Substitutions in a nanobody against an alpha/beta fold hydrolase

The starting design was a nanobody (VHH) modelled against an alpha/beta fold hydrolase from Pseudomonadota. Structures and outcomes alike were computed, so every effect on binding described here is a prediction rather than a measurement.

Target: MSTFLYGAHVHANDIRQHYLRYGGHGPALILVPGITSPAITWGFVAERLGEKYDVYVLDVRGRGLSSSGPELAYDAETCAQDVNAFAAALNLGSYALLGHSMGARFALSAAALRP

Starting design: EVQLQASGGGLVQPGGSLRLSCAASGITVSDYEISWYRQAPGKQREVVATIFSGGGTFYQDSVEGRFTISRDMAKNTVYLQMNSLKPEDTAVYFCNARIRDDREADYWGQGTQVTVSS

Modelled complex:
Amino acid sequence: MSTFLYGAHVHANDIRQHYLRYGGHGPALILVPGITSPAITWGFVAERLGEKYDVYVLDVRGRGLSSSGPELAYDAETCAQDVNAFAAALNLGSYALLGHSMGARFALSAAALRP
Amino acid sequence: EVQLQASGGGLVQPGGSLRLSCAASGITVSDYEISWYRQAPGKQREVVATIFSGGGTFYQDSVEGRFTISRDMAKNTVYLQMNSLKPEDTAVYFCNARIRDDREADYWGQGTQVTVSS
């Protein structure tokens, strides 16, 4: 049975961030893909994780269905702030971060910047 | 037995308003994450709005500023006030009650049709 719940946009850190949610139960987990991987390409992994976790897969700025354009900043700190702002906008009290490639750098920076 | 009864749908002109109700029995709405979802024919289900057990709210970008989710504890009911309705809001609307840490706590109501057409 699919664990996909929905996709949505949320305004956070001054951009529209797109994400996909899987599972809906268990510990919250935010997946931060690498800059070449939009959220949708994580579907098989997210489906399996959704069997045990409440999974949120982000489109990093400039990718997938999240905001993009030459006027935006794309430095690692800004992308890390996206992750933290996303979690706040979704009222996620506690959550784990999982990143791949450059997404791992953003996830680690987001954890280090959390207040 | 847990039951969620969604009502308040109907036909309305663009720019109009509707108020959806999700009346709950068998649970206390303030203990749950209560969400409104919608699904149009041939499209995937999407979240519209959520009210969390602590009272915080979340709105999908396309409805923020136009829709308001609220709850009435005395009536054990969650509402979705929908203003400035557009044709793209046309869908069957469903309510869901969920507790993240309890896989057995995941309940769906029957849908109510909202149609926005001139």
């Amino acid at each position: 049975m699919s664990t996909f719940l929905y996709g949505a946009h949320v305004h956070a850190n001054d951009i529209r961030q797109h994400y996909l949610r899987y599972g809906g139960h268990g510990p919250a987990l935010i997946l931060v893909p690498g800059i070449t991987s939009p959220a949708i390409t994580w579907g098989f992994v997210a489906e399996r994780l959704g069997e045990k976790y409440d999974v949120y897969v982000l489109d990093v700025r400039g990718r997938g269905l999240s905001s993009s354009g030459p006027e935006l900043a794309y430095d690692a700190e800004t992308c890390a702030q996206d992750v933290n702002a996303f979690a706040a906008a979704l009222n996620l009290g506690s959550y784990a971060l999982l990143g791949h490639s450059m997404g791992a750098r953003f996830a680690l920076s987001a954890a280090a910047l959390r207040p | 037995e847990v039951q969620l009864q969604a009502s308040g749908g109907g036909l309305v002109q663009p720019g109009g308003s509707l108020r959806l109700s999700c009346a709950a029995s068998g649970i206390t709405v303030s203990d749950y994450e209560i969400s409104w979802y919608r699904q149009a024919p041939g499209k995937q289900r999407e979240v519209v709005a959520t009210i969390f057990s602590g009272g915080g709210t979340f709105y999908q970008d396309s409805v923020e500023g136009r829709f308001t989710i609220s709850r009435d504890m005395a009536k054990n009911t969650v509402y979705l006030q929908m203003n400035s309705l557009k044709p793209e809001d046309t869908a069957v609307y469903f309510c869901n009650a969920r507790i993240r840490d309890d896989r057995e706590a995941d309940y769906w109501g029957q849908g109510t049709q909202v149609t926005v057409s001139s």

Numbering is sequential along each chain, without an antibody scheme. The nanobody's framework lay against the target's strands, with Tyr37 and Val47 on the target's Tyr6 and Asp61 meeting its His9 and Arg16. Glu33 in CDR1 formed a salt bridge with the target's Arg21. CDR2 rested phenylalanines near the end of a target helix, while CDR3 gathered around the target's Gly24–Gly26 loop. Each design was built on the best so far, called the incumbent, and compared with it.

1. F52S + R103G + A105R. In CDR2, Phe52 had leaned on the target's Asn91. In CDR3, Arg103 had touched the target's His25 and hydrogen-bonded to the backbone of its Glu51 and Lys52, while Ala105 only grazed His25. The design scored below the incumbent and had no reliable pose. Removing two large contacting side chains may have been the cost, though no single substitution could be blamed.

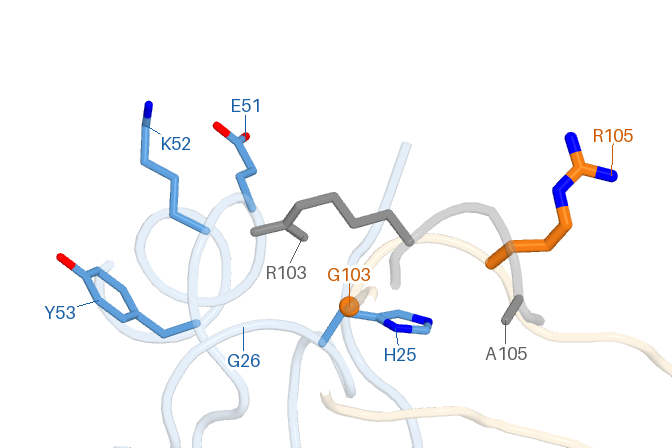
R103G and A105R laid onto the earlier pose near the target's His25, Glu51 and Lys52, with old side chains gray, new ones orange and target residues blue. Here and below, any dashes link polar atoms that lie close in one sampled model; the discussion ignores those that don't recur across predictions.

2. T57L. Thr57 in CDR2 had made no lasting contact with the target. The substitution was predicted to be neutral, and the incumbent stayed. Leucine found no partner either, which probably explains why exchanging a polar side chain for a hydrophobic one mattered so little.

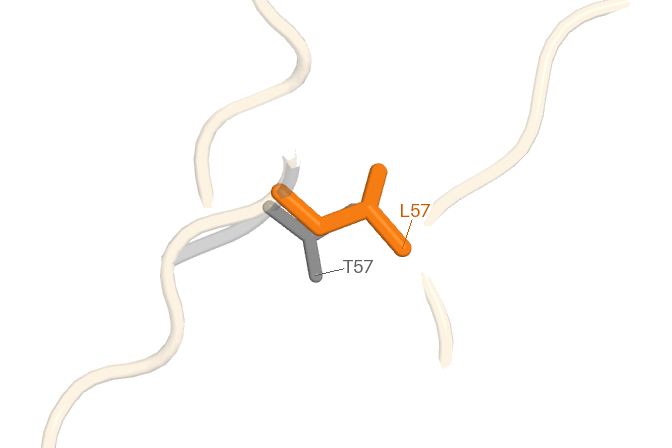
T57L, with no target residue near enough to be drawn.

3. G54T. Gly54 in CDR2 had no side chain and no steady target partner. Threonine was predicted to be beneficial, and this design became the incumbent. Thr54 hydrogen-bonded to the target's Asn91, in the loop just past the helix. A short side chain with a hydroxyl seems well suited to meeting that amide.

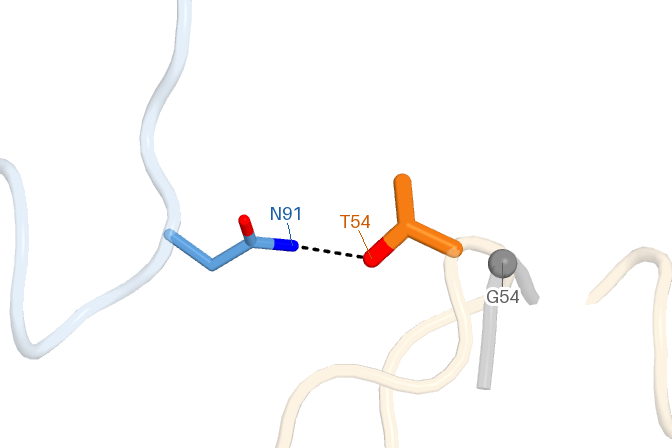
G54T beside the target's Asn91.

4. R98F + D102N. In CDR3, Arg98 had lain against the target's Gly24 and His25, close to the like charge of its Arg21, and Asp102 had hydrogen-bonded through its backbone to His25. Together the substitutions were predicted to be highly damaging. The model could no longer place the nanobody with confidence. A rigid ring may fit this polar loop poorly, but the two effects could not be separated.

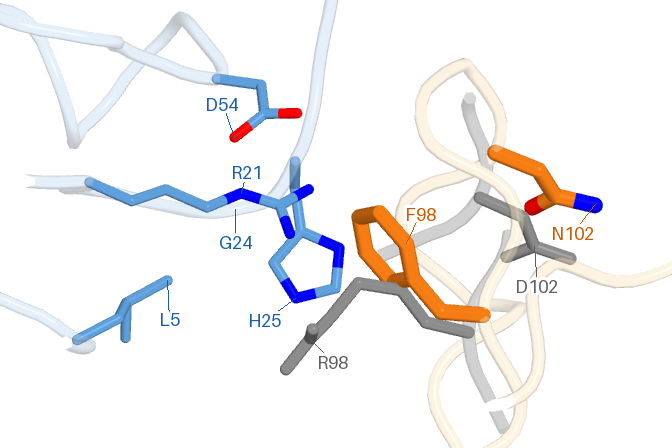
R98F and D102N with the target's Arg21, Gly24 and His25.

5. F58N + D102N. Phe58 in CDR2 had covered the target's Val10 and Leu90, and Asp102 had its backbone bond to the target's His25. This design scored far below the incumbent, with no dependable pose. A polar amide would be a poor cover for those hydrophobic residues, although the change at position 102 left the cause uncertain.

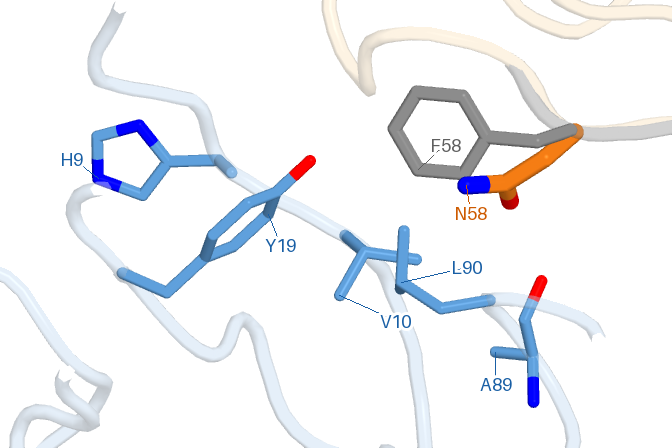
F58N laid onto the earlier pose near the target's Val10 and Leu90.

6. R98K. Arg98 had rested along the target's Gly24 and His25. Lysine was predicted to be tolerated, with no clear gain, and was not adopted. It touched the same residues, while the nanobody's Arg100 gained a backbone hydrogen bond to His25 and lost contact with the target's Ala28. Either long, flexible, basic side chain apparently could serve here.

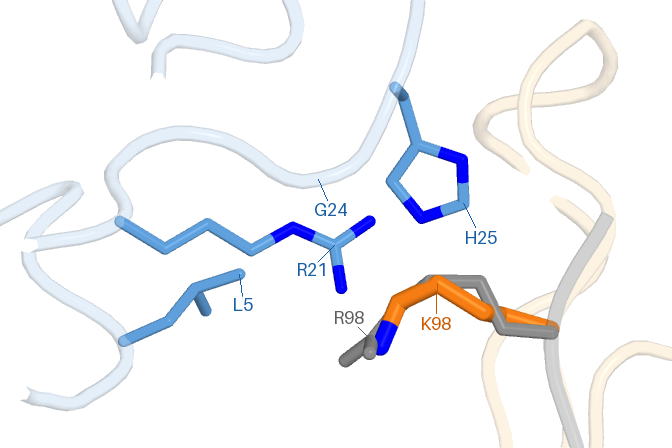
R98K with the target's Arg21, Gly24 and His25.

7. G56V. Gly56 in CDR2 had no consistent contact with the target. By the model, the valine design was less likely to bind, and its placement was uncertain. The contacts did not explain this. Glycine may allow a backbone conformation that branched valine resists.

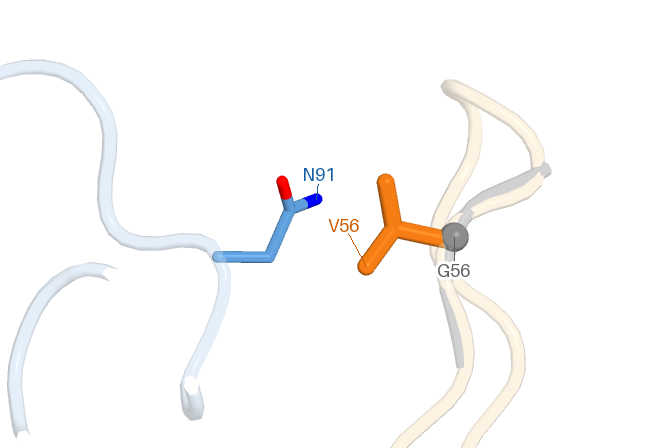
G56V laid onto the earlier pose near the target's Asn91.

8. S53T + F58A + Y59D. In CDR2, Ser53 had no steady partner, Phe58 covered the target's Val10 and Leu90, and Tyr59 brushed its His9 and Val10. The combination was predicted to be advantageous and became the incumbent. The pose shifted. Asp59 paired backbone to backbone with the target's His9 and formed a salt bridge with its Arg16, roles that Asp61 had held at the start, while Ala58 made only glancing contact. Thr53 took over the hydrogen bond to the target's Asn91. Thr54 now rested against Asn91 and bonded to the backbone of the target's Ala89. Gln60 gained contact with the target's Tyr6 as Tyr37 lost it, and Phe52 left Asn91. The new polar contacts plausibly outweighed the lost aromatic ones, though the three substitutions shared the credit.

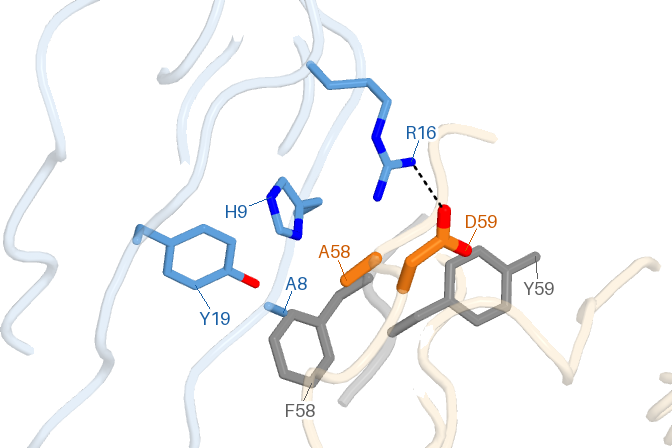
F58A and Y59D, with the old binder laid onto the new pose, near the target's Ala8, His9, Arg16 and Tyr19.

9. E33Y + R103K. Glu33 in CDR1 had formed the salt bridge with the target's Arg21, and Arg103 had touched and hydrogen-bonded to its His25. The pair was predicted to be strongly deleterious, and no trustworthy pose emerged. Tyrosine cannot balance the charge of Arg21, which seems the likelier cause, but the lysine may have contributed.

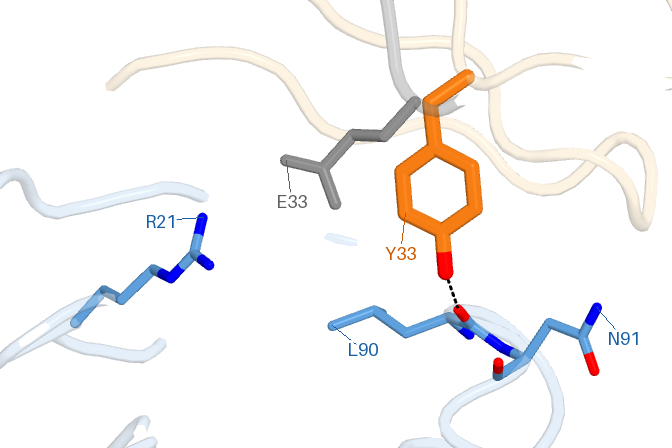
E33Y with the target's Arg21, Leu90 and Asn91.

10. F52E + R98Y + R100S. Phe52 now sat on the target's Leu90, and Arg98 hydrogen-bonded to its Gly24 backbone and His25. Arg100 in CDR3 bonded to the backbone of the target's Gly26, touched its Ala28 and formed a salt bridge with its Asp54. The design scored far below the incumbent and lacked a settled pose. Putting a charge against leucine, placing a ring by the loop or removing the salt bridge could each have hurt.

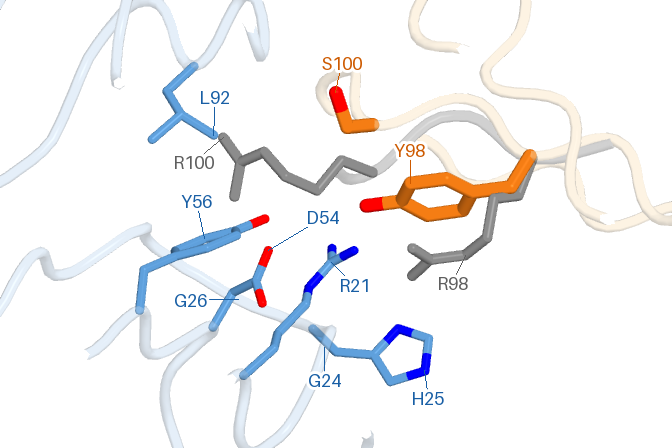
R98Y and R100S laid onto the earlier pose near the target's Arg21, His25, Gly26 and Asp54.

11. F52L + R100L. Phe52 had contacted the target's Leu90, and Arg100 its Gly26, Ala28 and Asp54. The two leucines were predicted to be very harmful, leaving the complex poorly defined. Position 52 stayed hydrophobic, so suspicion fell more on position 100, where leucine offers nothing to a carboxylate. Neither substitution was tested alone.

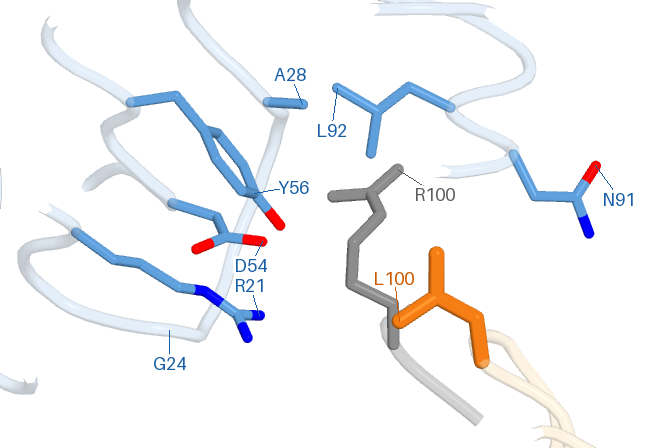
R100L with the target's Arg21, Ala28 and Asp54.

12. D59Y. Asp59 had paired with the backbone of the target's His9 and with the charge of its Arg16. Restoring the original tyrosine made the design much less likely to bind, by the model, and no clear pose remained. This single substitution suggested that the shifted arrangement depended on aspartate, even though the starting design had carried tyrosine.

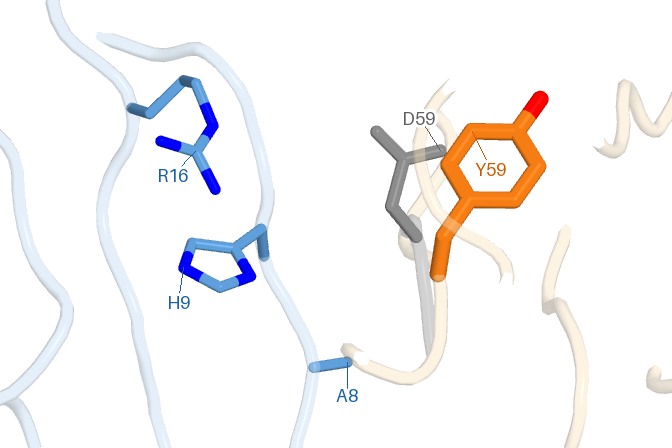
D59Y with the target's Ala8, His9 and Arg16.

13. G56P + D59Y. Gly56 had been free of steady contacts, and Asp59 had engaged the target's His9 and Arg16. The design scored far below the incumbent. This time a pose formed, with Pro56 against the target's Ala89 and Leu90. Tyr59 kept the backbone bond to His9, the nanobody's Glu64 paired with Arg16, and CDR3 gained contacts with the target's His25. However, Thr53 and Thr54 lost their hydrogen bonds and Gln60 left the target's Tyr6. The gains apparently could not make up for losing Asp59.

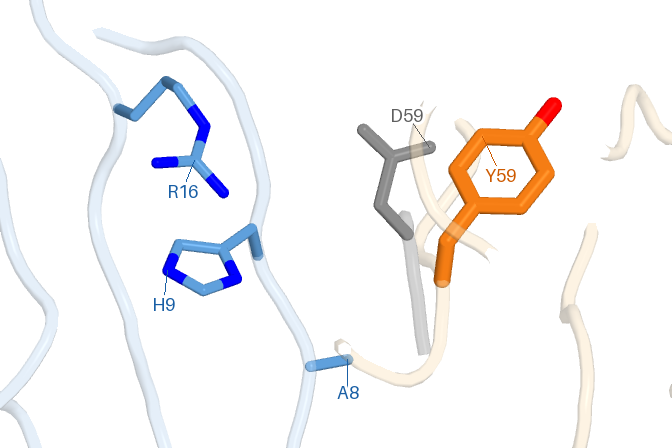
D59Y, from the design that also carried G56P, with the target's Ala8, His9 and Arg16.

14. T54K. Thr54 had bonded to the backbone of the target's Ala89 and rested against its Asn91. Lysine was predicted to be deleterious. It still touched Asn91, and Ala58 gained contact with the target's Tyr19, but the Ala89 bond was gone. As with glycine earlier, the missing feature was probably a hydroxyl held close to the backbone.

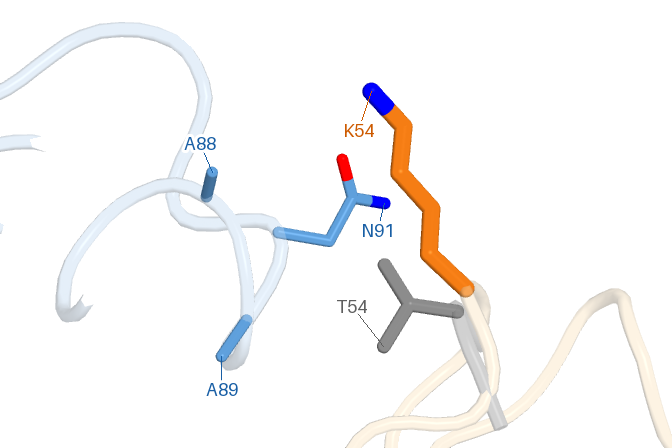
T54K with the target's Ala88, Ala89 and Asn91.

15. D59A. Asp59 had supplied both backbone pairing with the target's His9 and a salt bridge to its Arg16. Alanine was predicted to be severely damaging. The backbone bond survived and Glu64 took up Arg16, but Gln60 and Asp61 lost their hold on the target's Tyr6 and Gly7, respectively. Because a small residue also fared badly, bulk alone seemed unlikely to explain the tyrosine results.

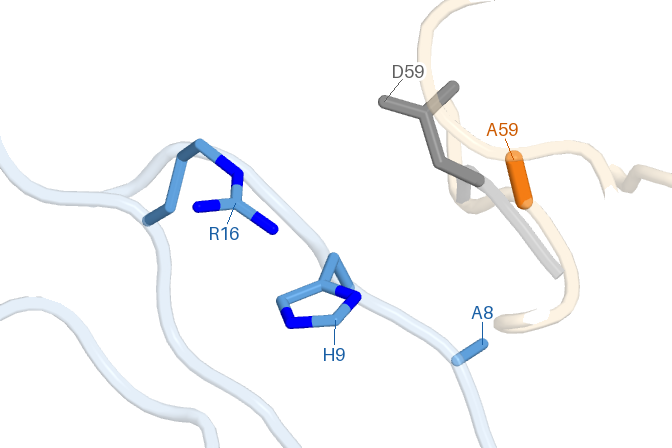
D59A with the target's Ala8, His9 and Arg16.

16. D59N. The carboxylate of Asp59 had faced the target's Arg16, and asparagine offered nearly the same shape without the charge. The design scored far below the incumbent. Asn59 retained the backbone bond to the target's His9 but made no salt bridge. Asp61 bonded to His9 and Glu64 touched His9 and Arg16, while Gln60 left the target's Tyr6. Taken with tyrosine and alanine, this pointed to the negative charge as the important property.

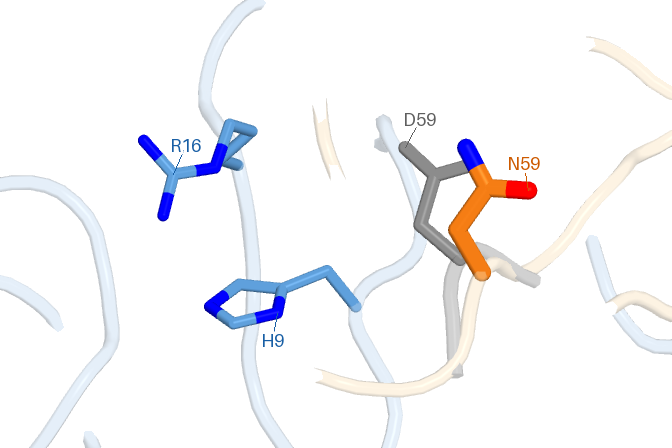
D59N with the target's His9 and Arg16.

17. I99N + D102N. In the incumbent, neither Ile99 nor Asp102 of CDR3 had a steady target contact. The pair was predicted to be highly beneficial and became the new incumbent. Both asparagines merely skimmed the target's His25. Elsewhere, Arg98 settled against the target's Gly24 and His25, Gln60 reached its Ala8, and Arg100 gave up a hydrogen bond to its Gly26 backbone. Direct contacts explained little, so the gain may have come from the shape of CDR3. D102N had also appeared in two much poorer designs, with other partners and in the earlier pose, and its own effect remained unknown.

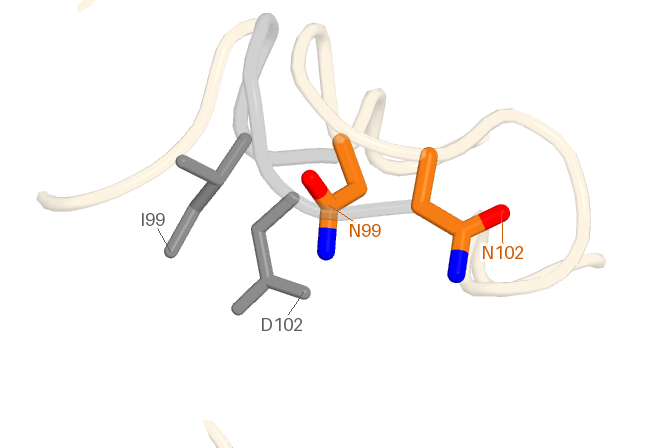
I99N and D102N, with no target residue near enough to be drawn.

18. R100Y + N102I + R103S. Arg100 had paired backbone to backbone with the target's Gly26 and formed the salt bridge with its Asp54. Arg103 had lain on the target's His25, which Asn102 scarcely reached. By the model, this design was far less likely to bind, and it had no convincing pose. Losing the Asp54 salt bridge was a plausible cause, although Arg100 was never replaced alone.

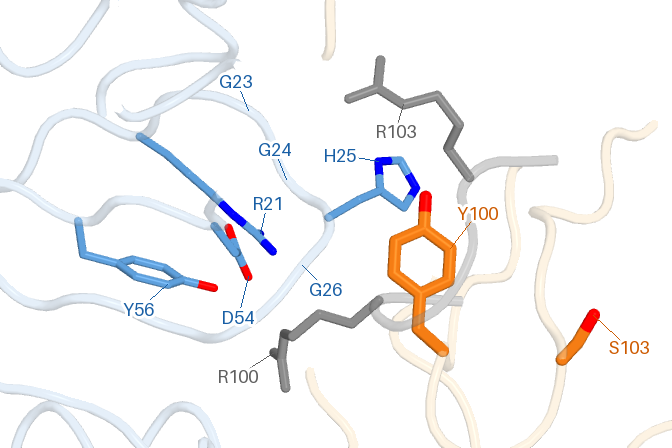
R100Y and R103S laid onto the earlier pose near the target's His25, Gly26 and Asp54.

The best design overall was design 17, carrying S53T + G54T + F58A + Y59D + I99N + D102N. It scored far above the starting design, and its interface was predicted with confidence.

Final design: EVQLQASGGGLVQPGGSLRLSCAASGITVSDYEISWYRQAPGKQREVVATIFTTGGTADQDSVEGRFTISRDMAKNTVYLQMNSLKPEDTAVYFCNARNRDNREADYWGQGTQVTVSS

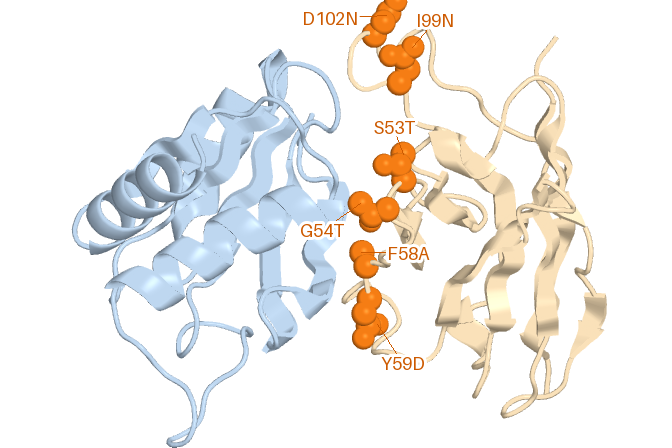
The whole final complex, with the target pale blue, the nanobody pale orange and side chains that differ from the start as orange spheres.

Against this target, the predictions most clearly favor a negative charge at nanobody position 59. Aspartate there meets the target's Arg16 while its backbone pairs with His9, and Val47, Gln60 and Asp61 continue the contact along the target's Tyr6–Ala8. Near the helix end, they favor short hydroxyl side chains at 53 and especially 54, for the target's Asn91 and Ala89, with Phe52 against its Leu90.

Around the target's Gly24–Gly26 loop, the predictions favor arginine or lysine at 98, Arg103 and Asp106 against the target's His25, and asparagines at 99 and 102 as a pair. They also support keeping Glu33 opposite the target's Arg21 and Arg100 opposite its Asp54, though that evidence comes from combined substitutions. They weigh against uncharged residues at 59, lysine at 54 and valine at 56 and, less certainly, against aromatic residues at 98 or removing the charge at 33 or 100.